The starting design was an antibody Fv that sat across a largely helical face of its target, a carrier domain-containing protein from Rhodobacterales.

Target sequence: MPENTVSDQAMRAFLRSSVARIAKRPVEEIDDETPIQDYGLTSLEVVILSGSLEDEFGLEIDPALVFEFRTIDLVCERLAGDRG

Starting design: VH: EVQLVQSGAEVKKPGESLNISCKASGYTRIRLYIAWVRQLPGKGLEWMGIIVVTNSSTRYSPSFQGQVTISADKSISTAYLQWRSLKASDSAVYYCARFRRSILRFDLWGRGTLVTVSS VL: QSVLTQPPSVSGAPGQRVTISCAGSSSNSEGEYFYYWYQQLPGTAPKLLIYGNDQRPSGVPDRFSGSKSGTSASLAITGLQAEDEADYYCQSLHVTPSITSVFGTGTKVTVL

A model of the two together, with the target as the first chain:
Amino acid sequence: MPENTVSDQAMRAFLRSSVARIAKRPVEEIDDETPIQDYGLTSLEVVILSGSLEDEFGLEIDPALVFEFRTIDLVCERLAGDRG
Amino acid sequence: EVQLVQSGAEVKKPGESLNISCKASGYTRIRLYIAWVRQLPGKGLEWMGIIVVTNSSTRYSPSFQGQVTISADKSISTAYLQWRSLKASDSAVYYCARFRRSILRFDLWGRGTLVTVSS
Amino acid sequence: QSVLTQPPSVSGAPGQRVTISCAGSSSNSEGEYFYYWYQQLPGTAPKLLIYGNDQRPSGVPDRFSGSKSGTSASLAITGLQAEDEADYYCQSLHVTPSITSVFGTGTKVTVL
Repeated sequence: MPENTVSDQAMRAFLRSSVARIAKRPVEEIDDETPIQDYGLTSLEVVILSGSLEDEFGLEIDPALVFEFRTIDLVCERLAGDRG
Repeated sequence: EVQLVQSGAEVKKPGESLNISCKASGYTRIRLYIAWVRQLPGKGLEWMGIIVVTNSSTRYSPSFQGQVTISADKSISTAYLQWRSLKASDSAVYYCARFRRSILRFDLWGRGTLVTVSS
Repeated sequence: QSVLTQPPSVSGAPGQRVTISCAGSSSNSEGEYFYYWYQQLPGTAPKLLIYGNDQRPSGVPDRFSGSKSGTSASLAITGLQAEDEADYYCQSLHVTPSITSVFGTGTKVTVL
């Protein structure tokens, strides 16, 4: 599939837009290195965010991933399955 | 548009096997989580367990581990609750419910399947 | 063994406020968990009133409210109406590391 190698970029864009929507901020204010909860997301909202990511990309995601790795950058790196 | 359709009422004898079903009818493009909930006559709701229909990953309540089998057929979006050998104490209404992680709630309930086990 | 204890019954006159407690234990402190409340009329499936501790789904009147304090939850019904006479269940749902749940023992609400 020629688009499989760009799924990381799509995942980051989805996470940025989702965090922006939930936090009620412009997407331009969301960066990949700031802890997601620093934008004011509650634990409920973080769990919902992980479920939205799961639905959008057909993944099975333990919400603990988002709590442990905390930033869009680290979450996406953890989910990148292209190298062992 | 999506409904949970449960199989019809069952009248069985102790020792018989049973397989009841919960089908997500209509159109769906999301990961399907189906929970089973028992309600004994005149009693409260009891969590039995949950299955991810798309990969058959299953988690049981400790009280029901080893007592029933929860399974799925993803090709028809259906979850099952199965007994190898029914007891009279299994007489109950069994509900299925869809969980959606992206909204963090059970947004659909089946109408329930009445199972009567009597000698 | 996780148990969510509710009073067996509560009652109130029309227009009054009633509350239903849901007492949990600390035994399930691992991971994130949330409280839910359901209304059940005889012979019907449960109806969701509150999810995520204090959130109301669309179509549920704002006279229903939920809260979480420590390992316990509470449902309040203000402006009690005759149609509120039903059974009410709390539920705890753990979402990590995996989805697990327990229902409360149930409370019958009587409208006097």

Residues are numbered sequentially along each chain, not by an antibody convention. Every structure and every verdict on binding here came from computation, with no experimental measurement behind it.

The site had a hydrophobic side and an acidic side. On the first, heavy-chain L104 lay against target L44, V47 and I48, flanked by light-chain F34, Q55 and V95, while light-chain E32 rested on target F67. On the second, heavy-chain R31 and R101 formed salt bridges with target E54. Hydrogen bonds joined heavy-chain Y33, N55 and S102 to target E54, E60 and D55, respectively, and light-chain T96 to target D62. Each candidate was made from the best design so far, called the parent, and compared with it.

## Candidate 1: heavy-chain Y33

Relative to the parent, heavy-chain Y33->H was predicted to disfavor complex formation. The tyrosine had hydrogen-bonded to target E54. Histidine can also donate a hydrogen bond but is smaller, and because the new complex could not be modelled reliably, the cause of the loss remained uncertain.

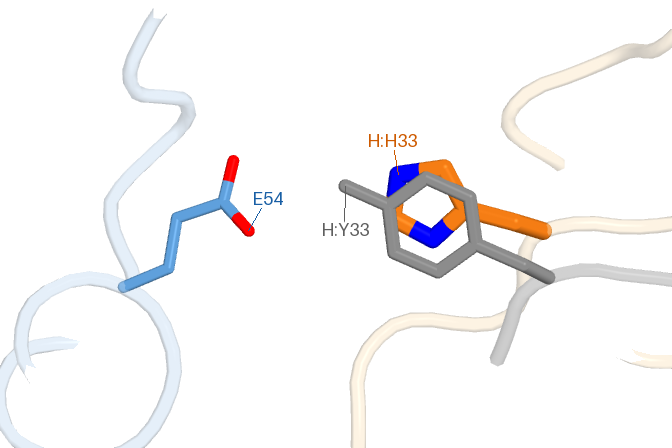
Heavy-chain Y33->H beside target E54, with the old side chain in gray, the new one in orange and the target in blue. Each close-up shows one of several predicted models, with close polar atoms joined by dashes; the text follows the consensus of the predictions, so the two can differ.

## Candidate 2: heavy-chain L104

The substitution under evaluation was heavy-chain L104->R, and the result was a far looser predicted binder than the parent. Leucine had covered target L44, V47 and I48, whereas the arginine variant found no dependable placement. A long, charged side chain was probably costly to bury on a patch that offered no countercharge.

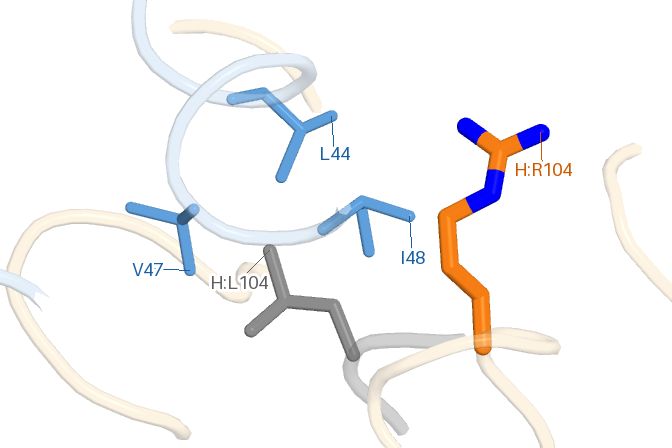
Heavy-chain L104->R with target L44, V47 and I48.

## Candidate 3: heavy-chain N55 and L104, light-chain F34 and Q55

Following heavy-chain N55->Y + L104->Y and light-chain F34->Q + Q55->Y, predicted binding was greatly reduced. Heavy-chain N55 had hydrogen-bonded to target E60, and the other replaced residues had all touched target L44. Added rings may have crowded the interface, but no trustworthy structure emerged and no single substitution could be blamed.

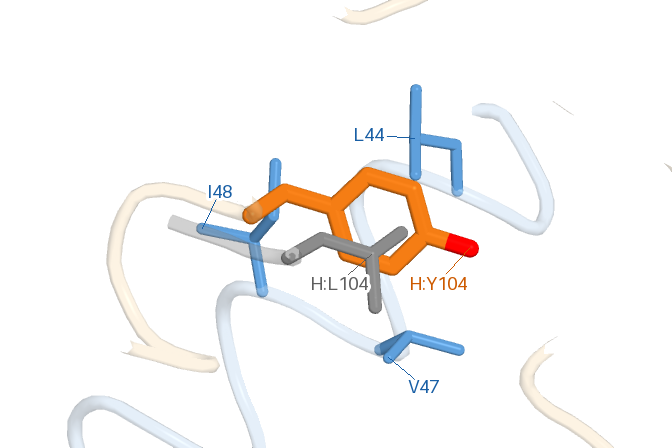
Heavy-chain L104->Y with target L44, V47 and I48.

## Candidate 4: light-chain E32, F34, Q55 and P97

Compared with the parent, light-chain E32->V + F34->L + Q55->M + P97->L was computed to disfavor complex formation strongly. The original residues had lain along target S43, L44, V47 and F67, with the proline grazing target D62. The new contacts could not be established. All the replacements were nonpolar, which suggested that hydrophobicity alone did not make a good fit.

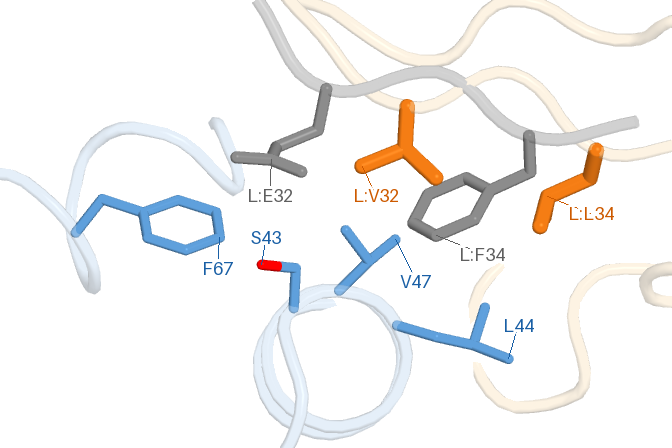
Light-chain F34->L + E32->V with target S43, L44, V47 and F67.

## Candidate 5: heavy-chain S102

Heavy-chain S102->T gave a looser predicted binder than the parent. Serine had nestled against target G51 and hydrogen-bonded to target D55. A glycine in a helix lets a partner approach closely, so threonine's extra methyl group may have lacked room, although the model was too uncertain to show this.

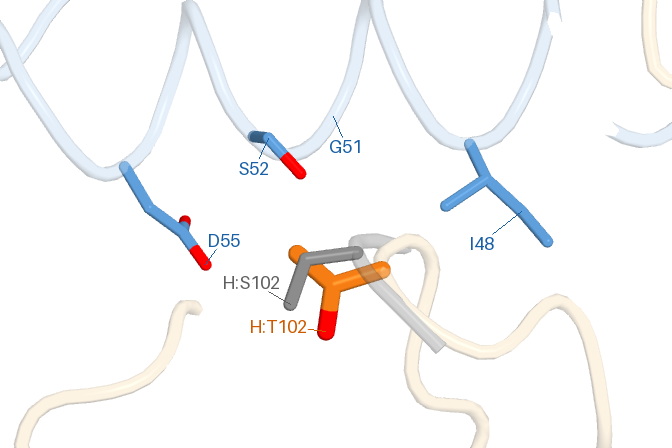
Heavy-chain S102->T among target I48, G51, S52 and D55.

## Candidate 6: light-chain F34

After light-chain F34->T, predicted binding was essentially unaltered, and the parent was kept. The ring had spanned target S43, L44 and V47, while threonine only brushed L44, and light-chain E32 left target F67. However, heavy-chain R100 gained a salt bridge to target D55 and heavy-chain R101 reached target V47, which may have offset those losses.

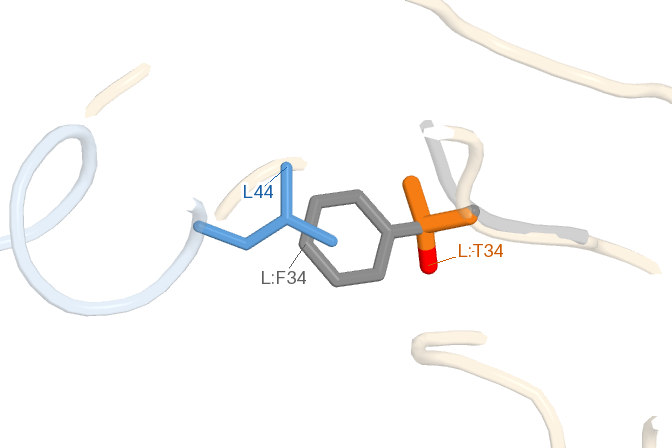
Light-chain F34->T near target L44, with the parent overlaid on the new pose.

## Candidate 7: heavy-chain Y33

Relative to the parent, heavy-chain Y33->W appeared to leave modelled complex formation unaffected, and it was not adopted. Tryptophan gave up the hydrogen bond to target E54 and made no lasting contact, while heavy-chain R31 lost its packing against E54. Since histidine had fared worse here, a large aromatic ring may have mattered more than the hydrogen bond.

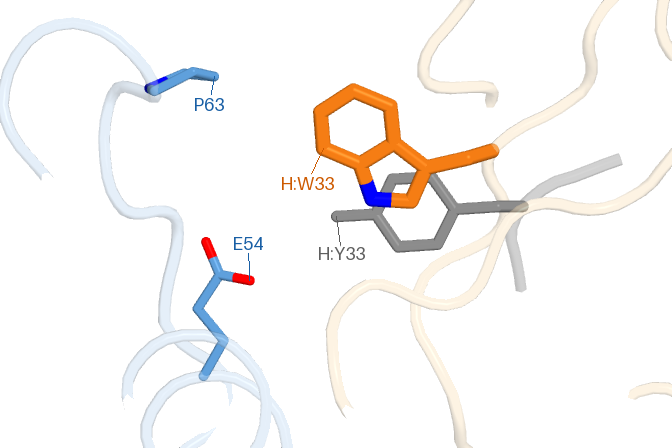
Heavy-chain Y33->W with target E54 and P63.

## Candidate 8: heavy-chain N55

The candidate carrying heavy-chain N55->F was predicted to bind far more loosely than the parent. Asparagine had hydrogen-bonded to E60 in a target loop, and the variant could not be placed with confidence. Phenylalanine has no polar group to offer a carboxylate, so either its chemistry or its bulk could have been responsible.

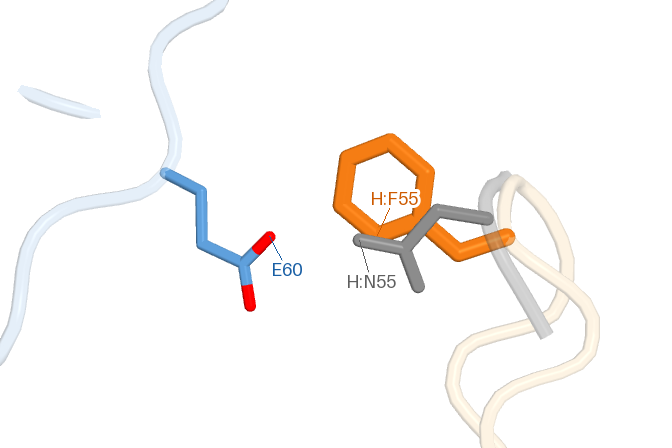
Heavy-chain N55->F beside target E60.

## Candidate 9: heavy-chain R101

Following heavy-chain R101->Y, computed binding was about the same, so the parent stood. Arginine had lain on target G51 and P63, paired with E54 and hydrogen-bonded to the I61 backbone. Tyrosine simply packed against target V47 and P63. Elsewhere, heavy-chain Y33 settled against target E54, heavy-chain R100 formed a salt bridge with target D55, and light-chain E32 hydrogen-bonded to target S43. The charge at this position thus seemed replaceable by other interactions.

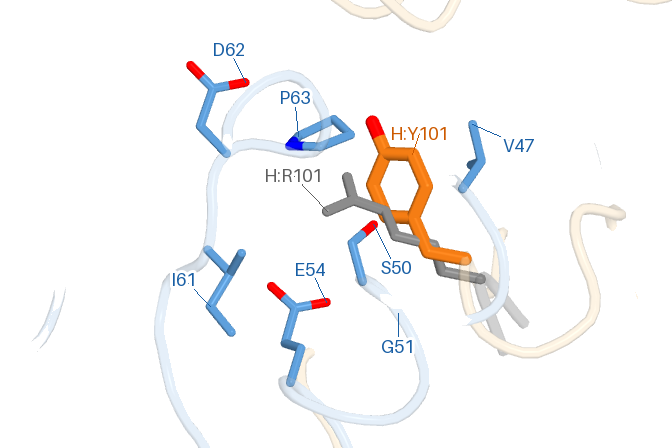
Heavy-chain R101->Y with target residues including V47, G51, E54, I61 and P63.

## Candidate 10: heavy-chain Y33, S57 and R101, light-chain P97

Against the parent, heavy-chain Y33->G + S57->H + R101->S with light-chain P97->W was predicted to disfavor complex formation. Heavy-chain Y33 and R101 had both engaged target E54, whereas heavy-chain S57 had no persistent contact and light-chain P97 only skimmed target D62. Shrinking the large side chains may have hollowed out the interface, but the effects were not separated and the bound structure was unresolved.

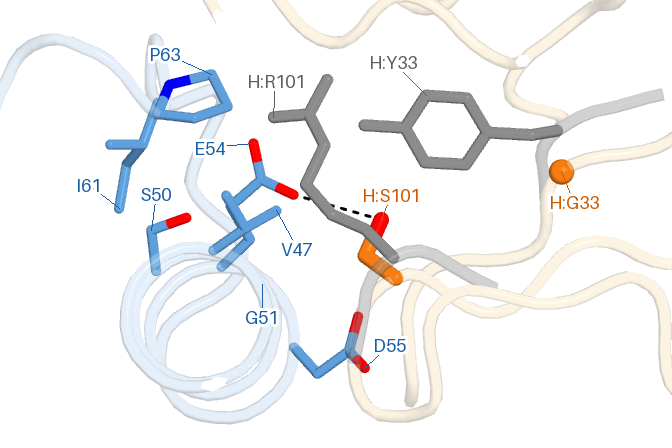
Heavy-chain R101->S + Y33->G with target residues including G51, E54, I61 and P63.

## Candidate 11: heavy-chain I30

Heavy-chain I30->R produced a binder expected to be about as tight as the parent, which was retained. Isoleucine had leaned on target D55. Arginine might have paired with that carboxylate, yet it held no stable contact. Placing opposite charges near one another does not guarantee a salt bridge.

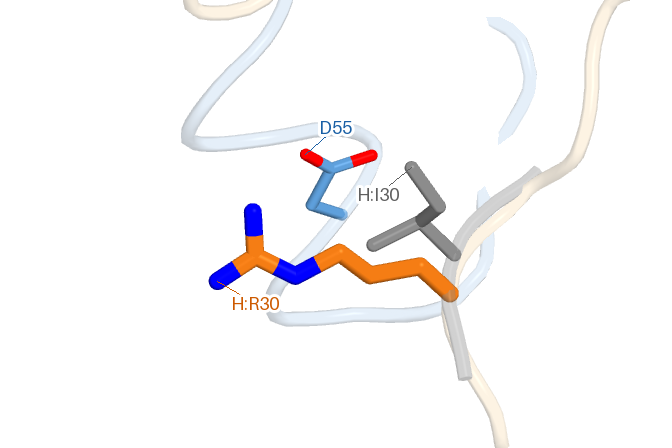
Heavy-chain I30->R near target D55.

## Candidate 12: heavy-chain L104

With heavy-chain L104->V, predicted binding was greatly enhanced, and this candidate became the parent. Valine covered target L44, V47 and I48 just as leucine had. New packing appeared elsewhere, between heavy-chain Y33 and target E54 and between light-chain T96 and target A64. The shorter side chain plausibly preserved the hydrophobic match while letting neighboring loops sit closer.

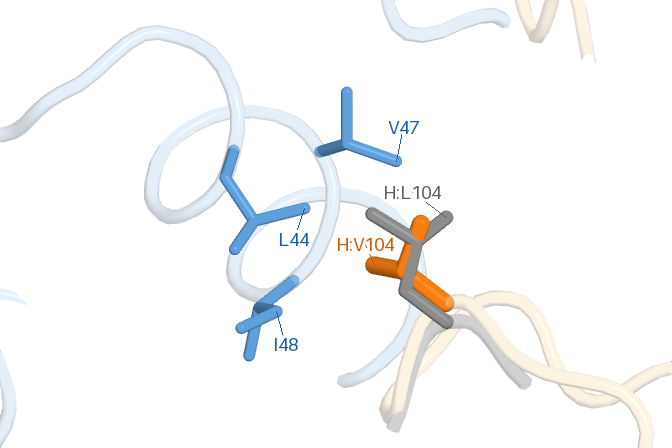
Heavy-chain L104->V with target L44, V47 and I48.

## Candidate 13: heavy-chain R101, light-chain E32, V95 and T96

Relative to the new parent, heavy-chain R101->L with light-chain E32->L + V95->A + T96->Q was predicted to favor complex formation, and the whole set was carried forward. Heavy-chain L101 gave up the salt bridge to target E54 but kept target G51 and P63 and added V47 and S50. Light-chain L32 stayed on target F67, exchanging a hydrogen bond to target S43 for packing against V47 and A64.

Light-chain A95 withdrew from target V47 and only grazed P63 and A64. Light-chain Q96 left target P63, kept A64 and reached E68 with a hydrogen bond. Meanwhile, heavy-chain N55 packed against target E60 and light-chain I99 against target P63, although heavy-chain R31 lost a salt bridge to E60. Leucines probably suited this largely nonpolar surface better than charged residues, but no substitution was tested alone.

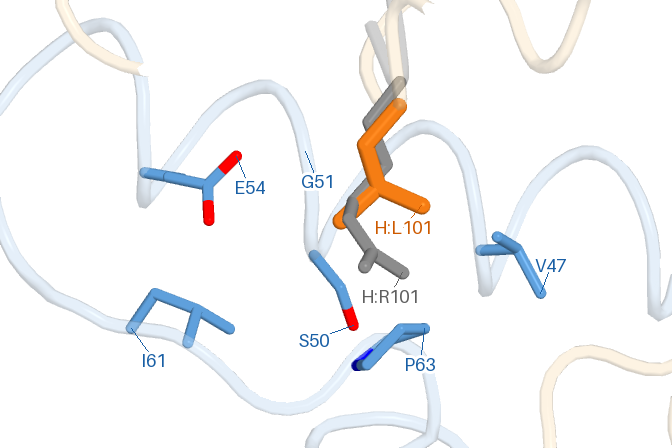
Heavy-chain R101->L with target V47, S50, G51, E54, I61 and P63.

## Candidate 14: light-chain P97

Light-chain P97->R yielded a tighter predicted binder, which replaced the parent. Proline had made only glancing contact with target D62, P63 and A64. Arginine formed salt bridges with target D62 and E68 and a backbone hydrogen bond to D62, while heavy-chain L101 slipped off target S50. The gain likely came from a long, positive side chain reaching these acids, perhaps helped by the backbone NH that proline lacks.

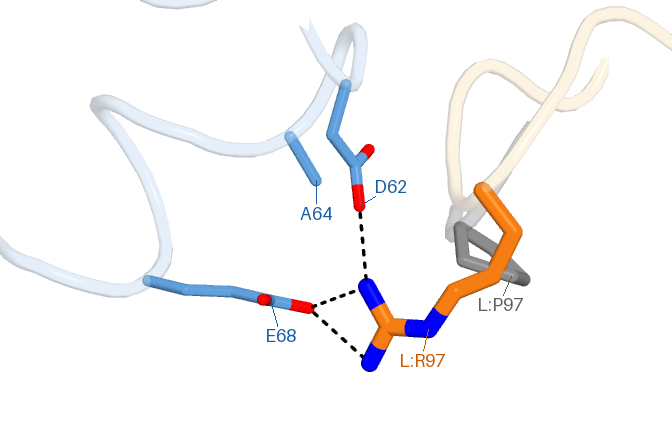
Light-chain P97->R with target D62, A64 and E68.

## Candidate 15: heavy-chain L101

Following heavy-chain L101->W, predicted binding was reduced. Leucine had rested on target G51 and P63, whereas tryptophan lay on V47 and P63. Heavy-chain R100 gained a salt bridge to target D55, but light-chain Q96 lost target A64 and E68, and light-chain R97 lost its backbone hydrogen bond to target D62. The bulky indole may have displaced that light-chain loop.

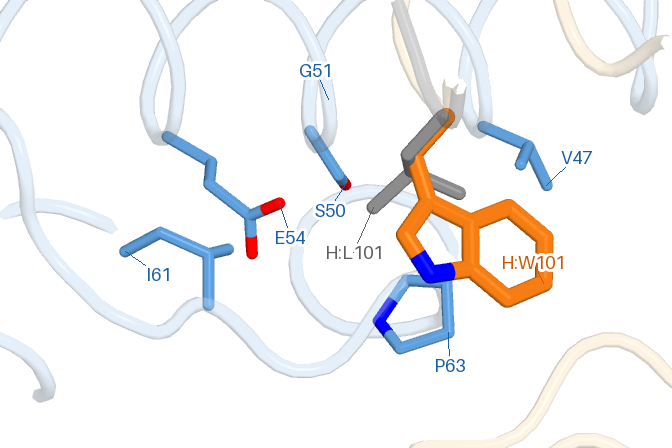
Heavy-chain L101->W with target V47, S50, G51, E54, I61 and P63.

## Candidate 16: heavy-chain I30

Compared with the parent, heavy-chain I30->T seemed to leave computed complex formation unchanged, and it was not kept. Threonine lost the contact with target D55 and made no steady replacement. Together with the arginine variant, this implied that the contact contributed little.

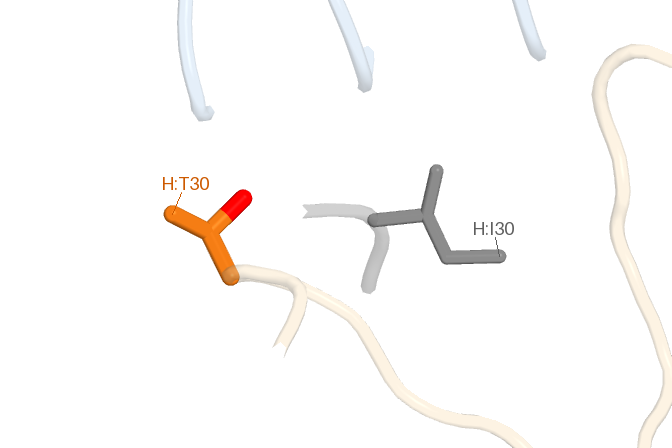
Heavy-chain I30->T, with the parent overlaid on the new pose and no target residue close enough to draw.

## Candidate 17: heavy-chain S102, light-chain G31, G52 and Q96

The combination evaluated was heavy-chain S102->M with light-chain G31->A + G52->V + Q96->Y, and it was predicted to bind far more loosely than the parent. Methionine lost serine's hydrogen bond to target D55 and only skimmed the helix around G51. Light-chain A31 and V52 packed against target F67 and L44, where the glycines had hardly met the target. Light-chain Y96 left target A64 but packed against E68 and kept the hydrogen bond to it.

Elsewhere, heavy-chain V104 lost target V47, light-chain L32 lost target A64, and light-chain F34 lost target S43. Every replacement was larger, so together they may have propped the surfaces apart.

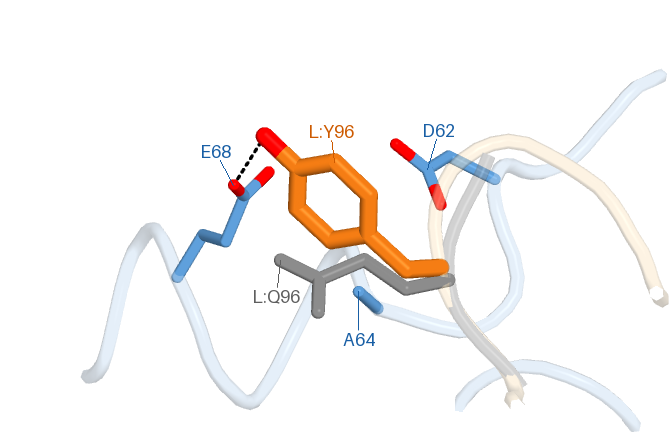
Light-chain Q96->Y with target D62, A64 and E68.

## Candidate 18: heavy-chain N55 and S102, light-chain L32 and F34

After heavy-chain N55->L + S102->R and light-chain L32->F + F34->L, predicted binding was sharply reduced. The heavy-chain residues had hydrogen-bonded to target E60 and D55, and the light-chain residues had covered target A64, F67, S43, L44 and V47. No reliable complex emerged. The loss was consistent with the earlier sensitivity of both heavy-chain positions, though it could not be assigned to either.

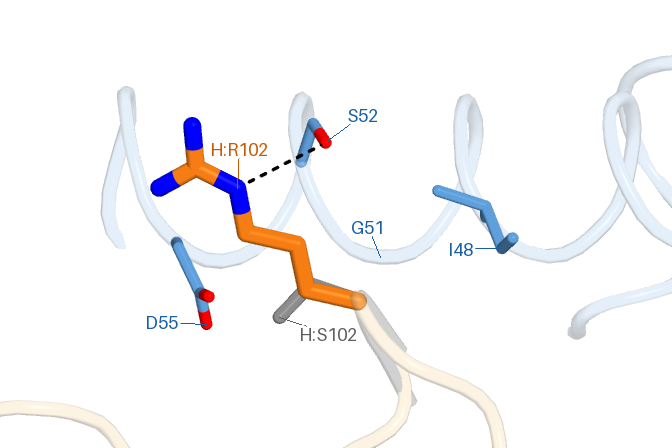
Heavy-chain S102->R among target I48, G51, S52 and D55.

## The final design and the target's preferences

Candidate 14 was the best overall, with a confidently modelled interface and far better predicted binding than the start. It carried heavy-chain R101->L + L104->V and light-chain E32->L + V95->A + T96->Q + P97->R.

Final design: VH: EVQLVQSGAEVKKPGESLNISCKASGYTRIRLYIAWVRQLPGKGLEWMGIIVVTNSSTRYSPSFQGQVTISADKSISTAYLQWRSLKASDSAVYYCARFRLSIVRFDLWGRGTLVTVSS VL: QSVLTQPPSVSGAPGQRVTISCAGSSSNSEGLYFYYWYQQLPGTAPKLLIYGNDQRPSGVPDRFSGSKSGTSASLAITGLQAEDEADYYCQSLHAQRSITSVFGTGTKVTVL

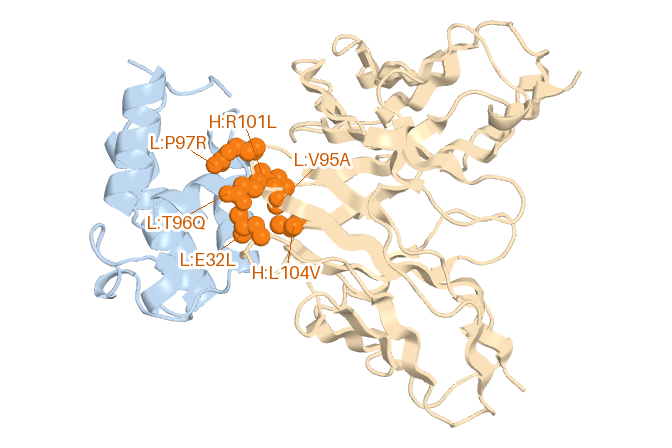
The whole final complex, with the target in pale blue, the binder in pale orange and the side chains that differ from the start as orange spheres.

The predictions favored compact nonpolar side chains on the hydrophobic surface, most clearly valine at heavy-chain 104 against target L44, V47 and I48. Leucines at heavy-chain 101, over target G51 and P63, and light-chain 32, over target A64 and F67, were favored as part of a group, as was glutamine at light-chain 96 beside target E68.

Along the acidic side, the predictions favored arginine at light-chain 97 for target D62 and E68, asparagine at heavy-chain 55 for target E60, serine at heavy-chain 102 for target G51 and D55, and a large aromatic ring at heavy-chain 33. Heavy-chain R31 still paired with target E54 but was never varied, while heavy-chain 30 and light-chain 34 tolerated the single substitutions tried. The changes to avoid, by these predictions, were a long charged side chain at heavy-chain 104, a nonpolar ring at heavy-chain 55, extra bulk at heavy-chain 102 and tryptophan at heavy-chain 101.